Substitutions in an antibody Fv directed at a 2Fe-2S cluster binding protein

The target was a 2Fe-2S iron-sulfur cluster binding domain-containing protein from Chitinophagaceae, possibly just one domain of it. Its site consisted mostly of loops, including a charged stretch and a segment rich in glycine and cysteine, with a few helical residues alongside.

Target sequence: MQQKDISITVLIDEDRYELNTYEREYRNVMALIQDNLCPDEFGECGGQGRCCTCLVEVLNKNIELPAPQGNEAATLAKHHVTGPARRLSCHLLIDRKLNNLEIKLCRE

Starting Fv: VH: EVQLVESGGGLMRPGGSLKLSCAASGFTISDYLMSWVRQTPEKRLEWVAYIDPGDGNAYYADTEKGRFTISRDNAKNTLYLQLSSLKIEDTAMYYCVRDDGGDDPFLYWGQGTSVTVSS VL: DIKMTQSPSSMYASLGERVTFTCKASQDIHNYLSWFQQRPGKSPKTLIYRATRLADGVPSRFSGSGSGQDYSLTISSLEYEDMGVYFCLQEFKLPLTFGGGTKLELK

Co-folded model of the target and the binder:
Amino acid sequence: MQQKDISITVLIDEDRYELNTYEREYRNVMALIQDNLCPDEFGECGGQGRCCTCLVEVLNKNIELPAPQGNEAATLAKHHVTGPARRLSCHLLIDRKLNNLEIKLCRE
Amino acid sequence: EVQLVESGGGLMRPGGSLKLSCAASGFTISDYLMSWVRQTPEKRLEWVAYIDPGDGNAYYADTEKGRFTISRDNAKNTLYLQLSSLKIEDTAMYYCVRDDGGDDPFLYWGQGTSVTVSS
Amino acid sequence: DIKMTQSPSSMYASLGERVTFTCKASQDIHNYLSWFQQRPGKSPKTLIYRATRLADGVPSRFSGSGSGQDYSLTISSLEYEDMGVYFCLQEFKLPLTFGGGTKLELK
Repeated sequence: MQQKDISITVLIDEDRYELNTYEREYRNVMALIQDNLCPDEFGECGGQGRCCTCLVEVLNKNIELPAPQGNEAATLAKHHVTGPARRLSCHLLIDRKLNNLEIKLCRE
Repeated sequence: EVQLVESGGGLMRPGGSLKLSCAASGFTISDYLMSWVRQTPEKRLEWVAYIDPGDGNAYYADTEKGRFTISRDNAKNTLYLQLSSLKIEDTAMYYCVRDDGGDDPFLYWGQGTSVTVSS
Repeated sequence: DIKMTQSPSSMYASLGERVTFTCKASQDIHNYLSWFQQRPGKSPKTLIYRATRLADGVPSRFSGSGSGQDYSLTISSLEYEDMGVYFCLQEFKLPLTFGGGTKLELK
């Protein structure tokens, strides 16, 4: 089986979880979180085309992620989300650049 | 309006190479996850490859690993699939697909371009 | 890889009949399932995404349901234009995988 060589740390409230995965295992970071942690009301946008229920804050100071584009950029703008640290986990694709990513689920 | 128009298909011999194109309109292709999906003569649908928005990292189905290259030209708003070392089993209708990604993964399908590989 | 199973490969129905297609995943895919219609000689067209969401422009006689590993597409009252092949796709894990399709034919 393929080695899980990517580690992603997820903070939910006061709790810290370390998830291990490999490139192309999951569609995106939201799917990884749902399969491993199943957080309440995370990624469960009922009937809407674009929503922010998968919003996370990137806590890493030195990690470079692609800028939001397409549907991600439009959704963030629609909900007045600003700053490069706030991303939709459903648009974070898992590759080697995400190793050691540390993210916090946004409750709101 | 989103439109995807594939071209470049044709009749090829095994071992040959072919470059497929997909002209996109109504959106900027570098902003979206773009995919190639093929349909075999038996009507089975198979995902072939996709290219990430922004950085353009590419990922491939295991069966196409090493023989196919997905790429895009942002100035022409065009997606490409370079097919190399063609095999008879690569015979298919090749579709360009825009994947909206995120929580609402919606696929927009192109018209398709036909590739036939035979001796 | 997640296997998507559609069975039977063909079914027959009369106009006005309620028709249900099924699609089974080899593991929980958390409603990351799309349904496509392919009419004869045409490219696939998205009917349903995220298991239950009706795509714009698709008639309301189409609906999707299910969760976990088991998903269904229903046509409440079959019309002539609904003939074709229906495919499901899981979008939860890579590689993306399609079901084998179910061909719908008129009696």

Residues are numbered sequentially along each chain, not by an antibody convention. All structures and binding outcomes came from computation, not measurement. Each mutant was built on and compared with the best design up to that point, called the reference.

Mutant 1. Light-chain His30Tyr changed a CDR-L1 residue that lay against target Gln34. Status of the substitution: predicted affinity was about that of the reference, which was kept. Tyrosine also lay against Gln34, while light-chain Tyr32 lost its hydrogen bond to that residue and heavy-chain Asp52 lost contact with target Leu93. Either ring seemed adequate here.

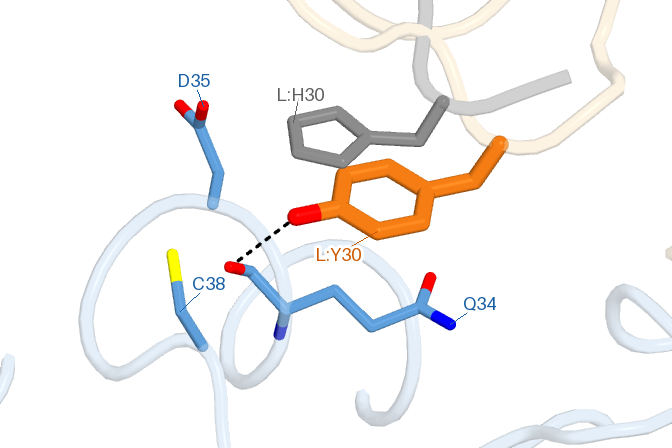
Light-chain His30Tyr near target Gln34, Asp35 and Cys38, with the old side chain gray, the new one orange and target residues blue. Only one of the repeated predictions is pictured each time, with dashes for its possible hydrogen bonds; the text counts only contacts that most of the models share.

Mutant 2. Heavy-chain Asp99Thr/light-chain Leu96Tyr altered both CDR3 loops. Asp99 had formed a salt bridge with target Arg27, which Leu96 only grazed. Bottom line on the pair: poorer predicted binding, and both were dropped. The complex could not be modelled reliably. Losing the charge partner of Arg27 was a plausible cause, but crowding by tyrosine could not be excluded.

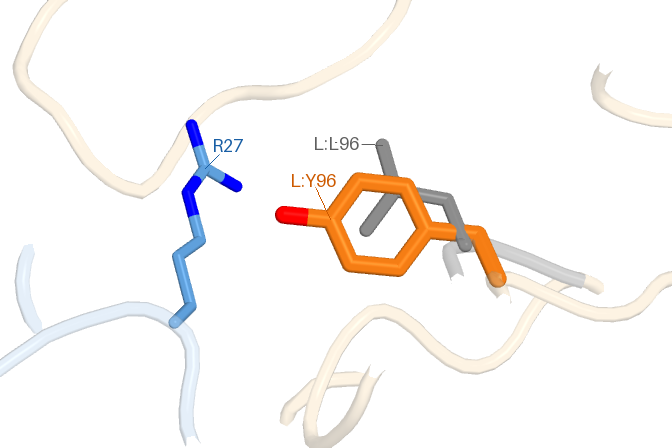
Light-chain Leu96Tyr with target Arg27.

Mutant 3. Heavy-chain Leu33Tyr enlarged a CDR-H1 residue in marginal contact with target Leu93. In terms of predicted binding, it was a large step backward from the reference and was discarded. No dependable binding arrangement emerged. The longer, rigid ring with its polar hydroxyl may not have fitted where leucine did.

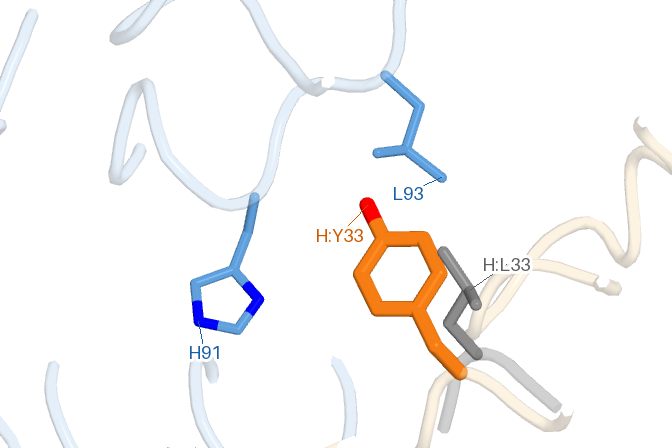
Heavy-chain Leu33Tyr laid onto the earlier design's pose, with target His91 and Leu93.

Mutant 4. Light-chain Arg50Leu/Lys93Leu removed two positive charges. Arg50, in CDR-L2, had hydrogen-bonded to the backbone of target Gly43. Lys93, in CDR-L3, had rested on target Glu25 and Tyr26 and formed salt bridges with Glu25 and Asp35. The binder with this pair was predicted to be a far weaker hit than the reference and was set aside. Its placement on the target was uncertain. Leucine side chains can supply neither hydrogen bonds nor salt bridges, so either substitution, or both, could have been responsible.

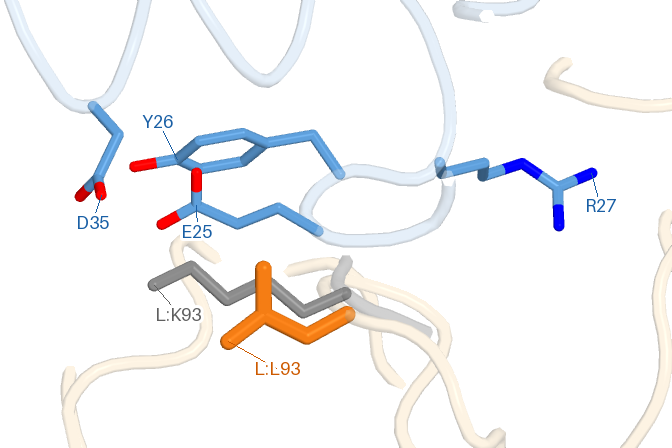
Light-chain Lys93Leu laid onto the earlier design's pose, with target Glu25, Tyr26, Arg27 and Asp35.

Mutant 5. Heavy-chain Asp100Thr changed a CDR-H3 residue that had a backbone hydrogen bond with target Asn71. Status of the substitution: predicted affinity was roughly retained, and the reference stood. Threonine made no lasting contact, and heavy-chain Asn57 lost its hydrogen bond to target Asp95. However, heavy-chain Pro53 met target Gln69, light-chain Tyr49 met target Gln48, and light-chain Tyr32 hydrogen-bonded to the backbone of target Ala31. The gains and losses may have balanced.

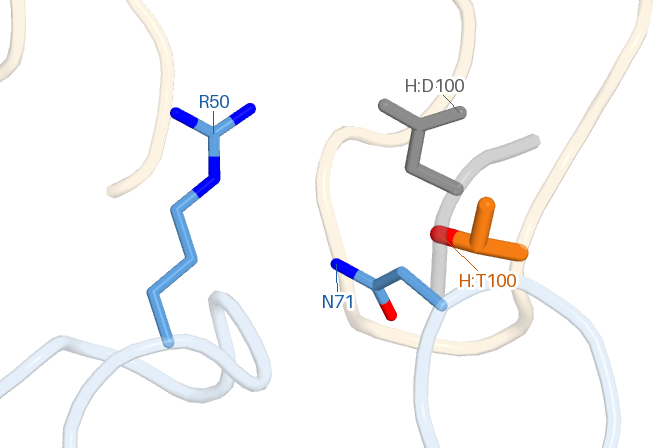
Heavy-chain Asp100Thr with target Arg50 and Asn71.

Mutant 6. Heavy-chain Pro105Asp replaced a CDR-H3 proline that just brushed target Arg27. Bottom line on the substitution: predicted binding was essentially unaffected, and proline stayed. The aspartate formed no persistent contact with the target. An extra acid in the vicinity of an arginine evidently did not guarantee a salt bridge.

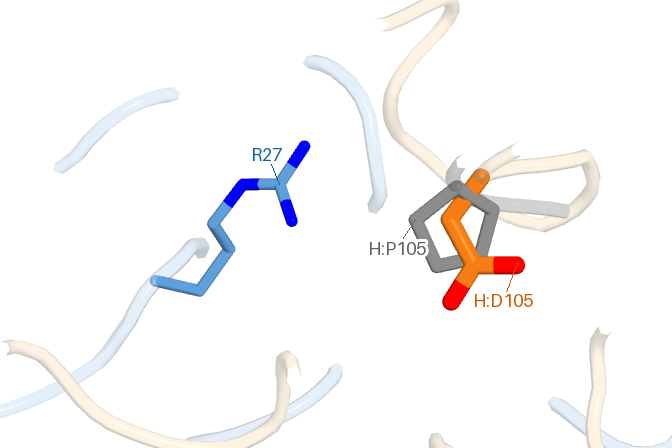
Heavy-chain Pro105Asp with target Arg27.

Mutant 7. Heavy-chain Asp99Tyr put an aromatic ring in place of the CDR-H3 carboxylate paired with target Arg27. In terms of predicted binding, it was a step backward, and the reference remained. The model gave no trustworthy placement. Tyrosine can stack against arginine, but this result and mutant 2 suggested that the position needed a small, negatively charged side chain.

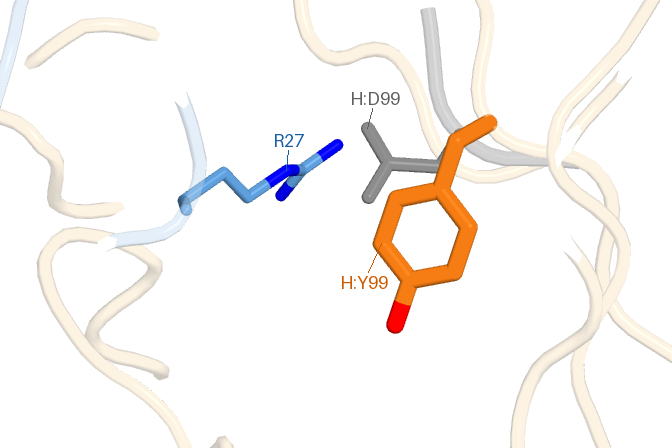
Heavy-chain Asp99Tyr with target Arg27.

Mutant 8. Heavy-chain Asp100Glu lengthened the CDR-H3 residue that had the backbone hydrogen bond with target Asn71, keeping its charge. The binder with this substitution was a stronger predicted hit and became the reference. Glutamate no longer bonded to Asn71 and only skimmed target His91, so its contacts did not explain the gain. Since threonine had been tolerated, the charge appeared dispensable, and the longer side chain may instead have let the loop settle differently.

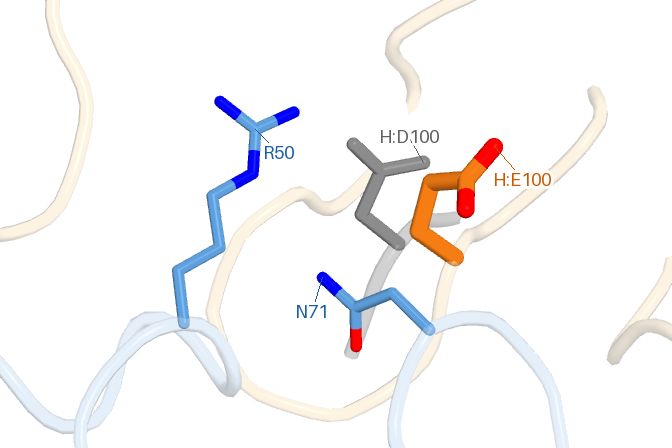
Heavy-chain Asp100Glu with target Arg50 and Asn71.

Mutant 9. Heavy-chain Asp99Arg/light-chain Arg50Gln reversed one charge and removed another. Asp99 was still paired with target Arg27, while Arg50 now lay on target Gly46 and hydrogen-bonded to its backbone. Status of the pair: predicted affinity was sharply diminished versus the reference, and neither was kept. No reliable complex was obtained. Arginine at heavy-chain position 99 would be expected to repel Arg27, and glutamine might fall short of the glycine-rich loop, but the effects were not separated.

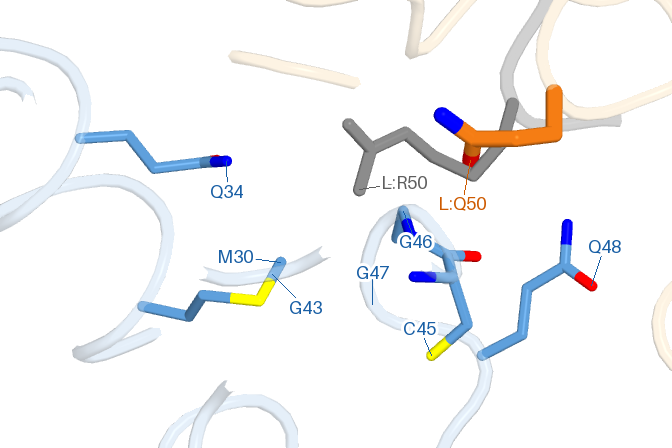
Light-chain Arg50Gln with target Met30, Gln34, Gly43 and Cys45 to Gln48.

Mutant 10. Heavy-chain Leu33Tyr was tried in the Glu100 background, where Leu33 sat more fully against target Leu93. Bottom line on the substitution: much poorer predicted binding, so leucine stayed. Once more, the Fv could not be placed with any certainty. The same result in two backgrounds supported the inference that this hydrophobic contact left little room for tyrosine.

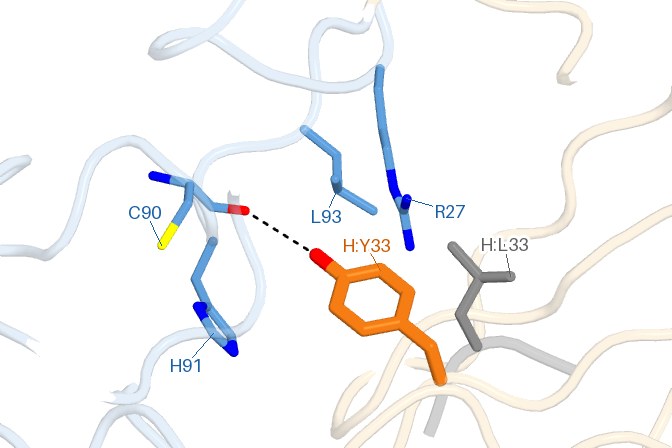
Heavy-chain Leu33Tyr with target Arg27, Cys90, His91 and Leu93.

Mutant 11. Heavy-chain Pro105Val/light-chain Glu91Gln changed both CDR3 loops. In the reference, Pro105 had no consistent target contact and Glu91 only grazed target Arg27. In terms of predicted binding, the pair was an improvement, and both were carried forward. Valine likewise made no consistent contact and glutamine still grazed Arg27, leaving the gain unexplained. Removing a charge near the acidic CDR-H3 might have helped, as might valine's shape, but neither substitution was tested alone.

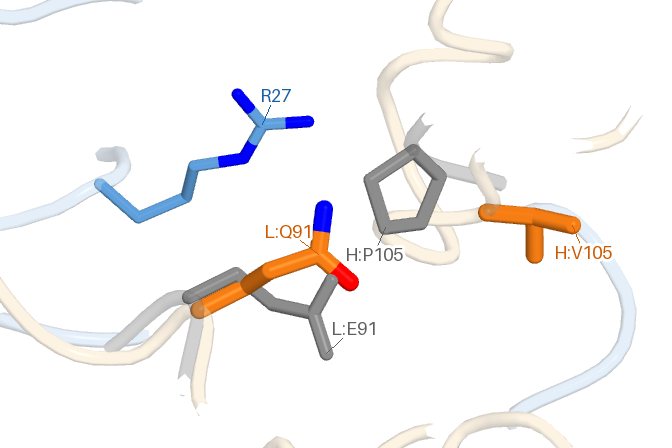
Light-chain Glu91Gln and heavy-chain Pro105Val with target Arg27.

Mutant 12. Heavy-chain Asp52Trp/Asp104Gly removed two acids. Asp52, in CDR-H2, had formed a salt bridge with target Arg24 and touched target Leu93, while Asp104, in CDR-H3, was at the fringe of target Arg27. The binder with this pair was predicted to be a far weaker hit than the reference and was dropped. Tryptophan kept the Leu93 contact without the salt bridge, and glycine remained marginal to Arg27. Also lost were the heavy-chain Tyr50 hydrogen bond to Arg24, the heavy-chain Asp55 salt bridge with target Lys97, and the light-chain Tyr32 hydrogen bond to the target Ala31 backbone. The bulky ring may have disrupted the polar network of CDR-H2, though glycine could also have loosened CDR-H3.

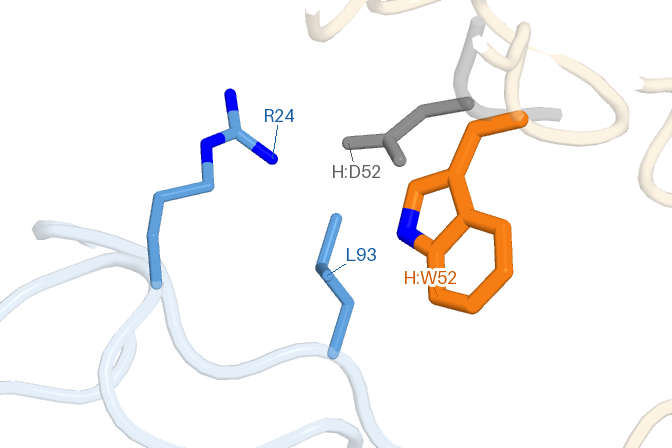
Heavy-chain Asp52Trp with target Arg24 and Leu93.

Mutant 13. Light-chain Leu94Met changed a CDR-L3 residue resting on target Arg27. Status of the substitution: predicted affinity improved, making this the new reference. Methionine lay against both Arg24 and Arg27, and its backbone hydrogen-bonded to that of target Glu25. Light-chain Tyr32 gave up its hydrogen bonds to target Ala31 and Gln34. The flexible, unbranched side chain probably fitted along the arginines and let the backbones approach.

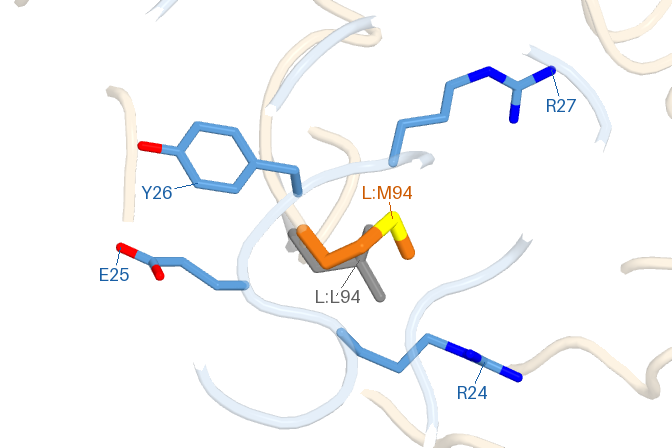
Light-chain Leu94Met with target Arg24, Glu25, Tyr26 and Arg27.

Mutant 14. Heavy-chain Phe106Arg replaced a CDR-H3 residue that had no sustained target contact. Bottom line on the substitution: poorer predicted binding, and phenylalanine was retained. Arginine also stayed clear of the target, yet contacts shifted elsewhere. Heavy-chain Asp31 and Tyr32 let go of target Gly70, and heavy-chain Asp52 moved away from the like charge of target Asp95. Heavy-chain Gly102 and light-chain Tyr32 engaged target Arg27, and light-chain Lys93 met target Glu25. This CDR-H3 position commonly packs between the variable domains, so a charge there may have disturbed the loop's support.

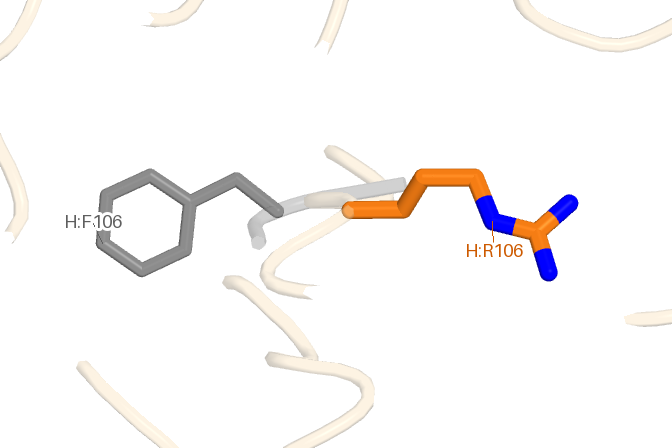
Heavy-chain Phe106Arg, with the old binder laid onto the new pose and no target residue close enough to draw.

Mutant 15. Heavy-chain Asp104Asn/Leu107Gln put amides at two CDR-H3 positions, neither then in regular contact with the target. In terms of predicted binding, the pair was neither a clear gain nor a loss, and the reference was unchanged. The new residues also stayed off the target, which probably accounted for the tolerance.

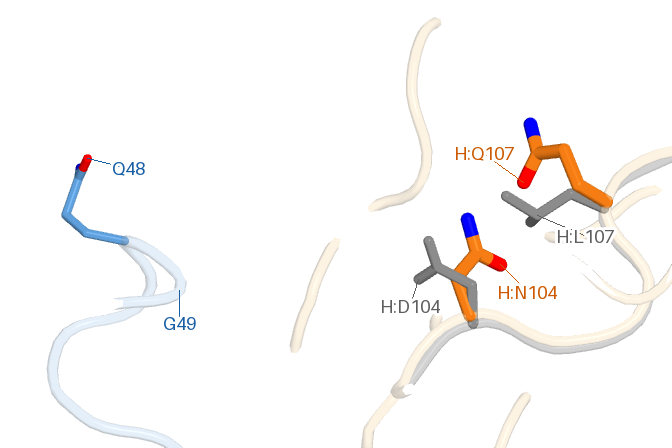
Heavy-chain Asp104Asn and Leu107Gln with target Gln48 and Gly49.

The best design overall was mutant 13, carrying heavy-chain Asp100Glu/Pro105Val and light-chain Glu91Gln/Leu94Met. It was predicted to bind far better than the starting Fv, although its modelled interface was only moderately certain. In this final model, heavy-chain Glu100 had a backbone hydrogen bond with target His91, and heavy-chain Val105 and light-chain Gln91 both lay against target Arg27.

Final Fv: VH: EVQLVESGGGLMRPGGSLKLSCAASGFTISDYLMSWVRQTPEKRLEWVAYIDPGDGNAYYADTEKGRFTISRDNAKNTLYLQLSSLKIEDTAMYYCVRDEGGDDVFLYWGQGTSVTVSS VL: DIKMTQSPSSMYASLGERVTFTCKASQDIHNYLSWFQQRPGKSPKTLIYRATRLADGVPSRFSGSGSGQDYSLTISSLEYEDMGVYFCLQQFKMPLTFGGGTKLELK

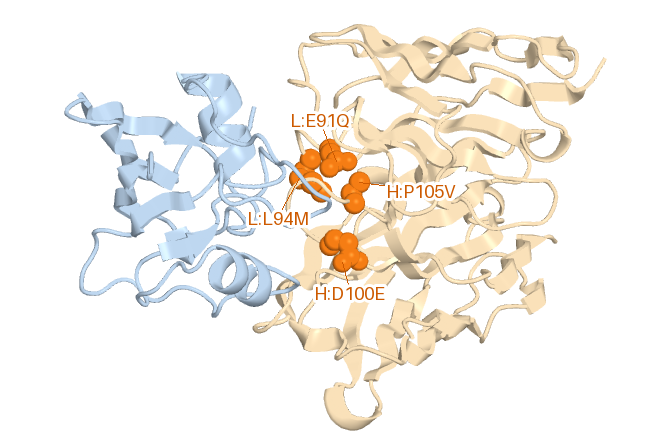
The whole final complex, with the target pale blue, the binder pale orange and the side chains that differ from the start as orange spheres.

The predictions favored a binder built around target Arg24 and Arg27. These were paired with short acids, heavy-chain Asp52 and Asp99 respectively, and flanked by a flexible hydrophobic residue, light-chain Met94. Light-chain Phe92 lay on target Tyr26, Ala31 and Asp35, and heavy-chain Asp55 paired with target Lys97, though neither position was varied. The models also favored leucine at heavy-chain 33 against target Leu93, glutamate at heavy-chain 100, and heavy-chain Val105 together with light-chain Gln91. Arginines at light-chain 50 and 53 supplied hydrogen bonds to the backbone of the target's glycine-rich loop.

The predictions argued against tyrosine at heavy-chain 33, loss of the acid at heavy-chain 99, and arginine in place of heavy-chain Phe106. On the weaker evidence of paired substitutions, they also disfavored a bulky ring at heavy-chain 52 and replacement of light-chain Arg50 or Lys93.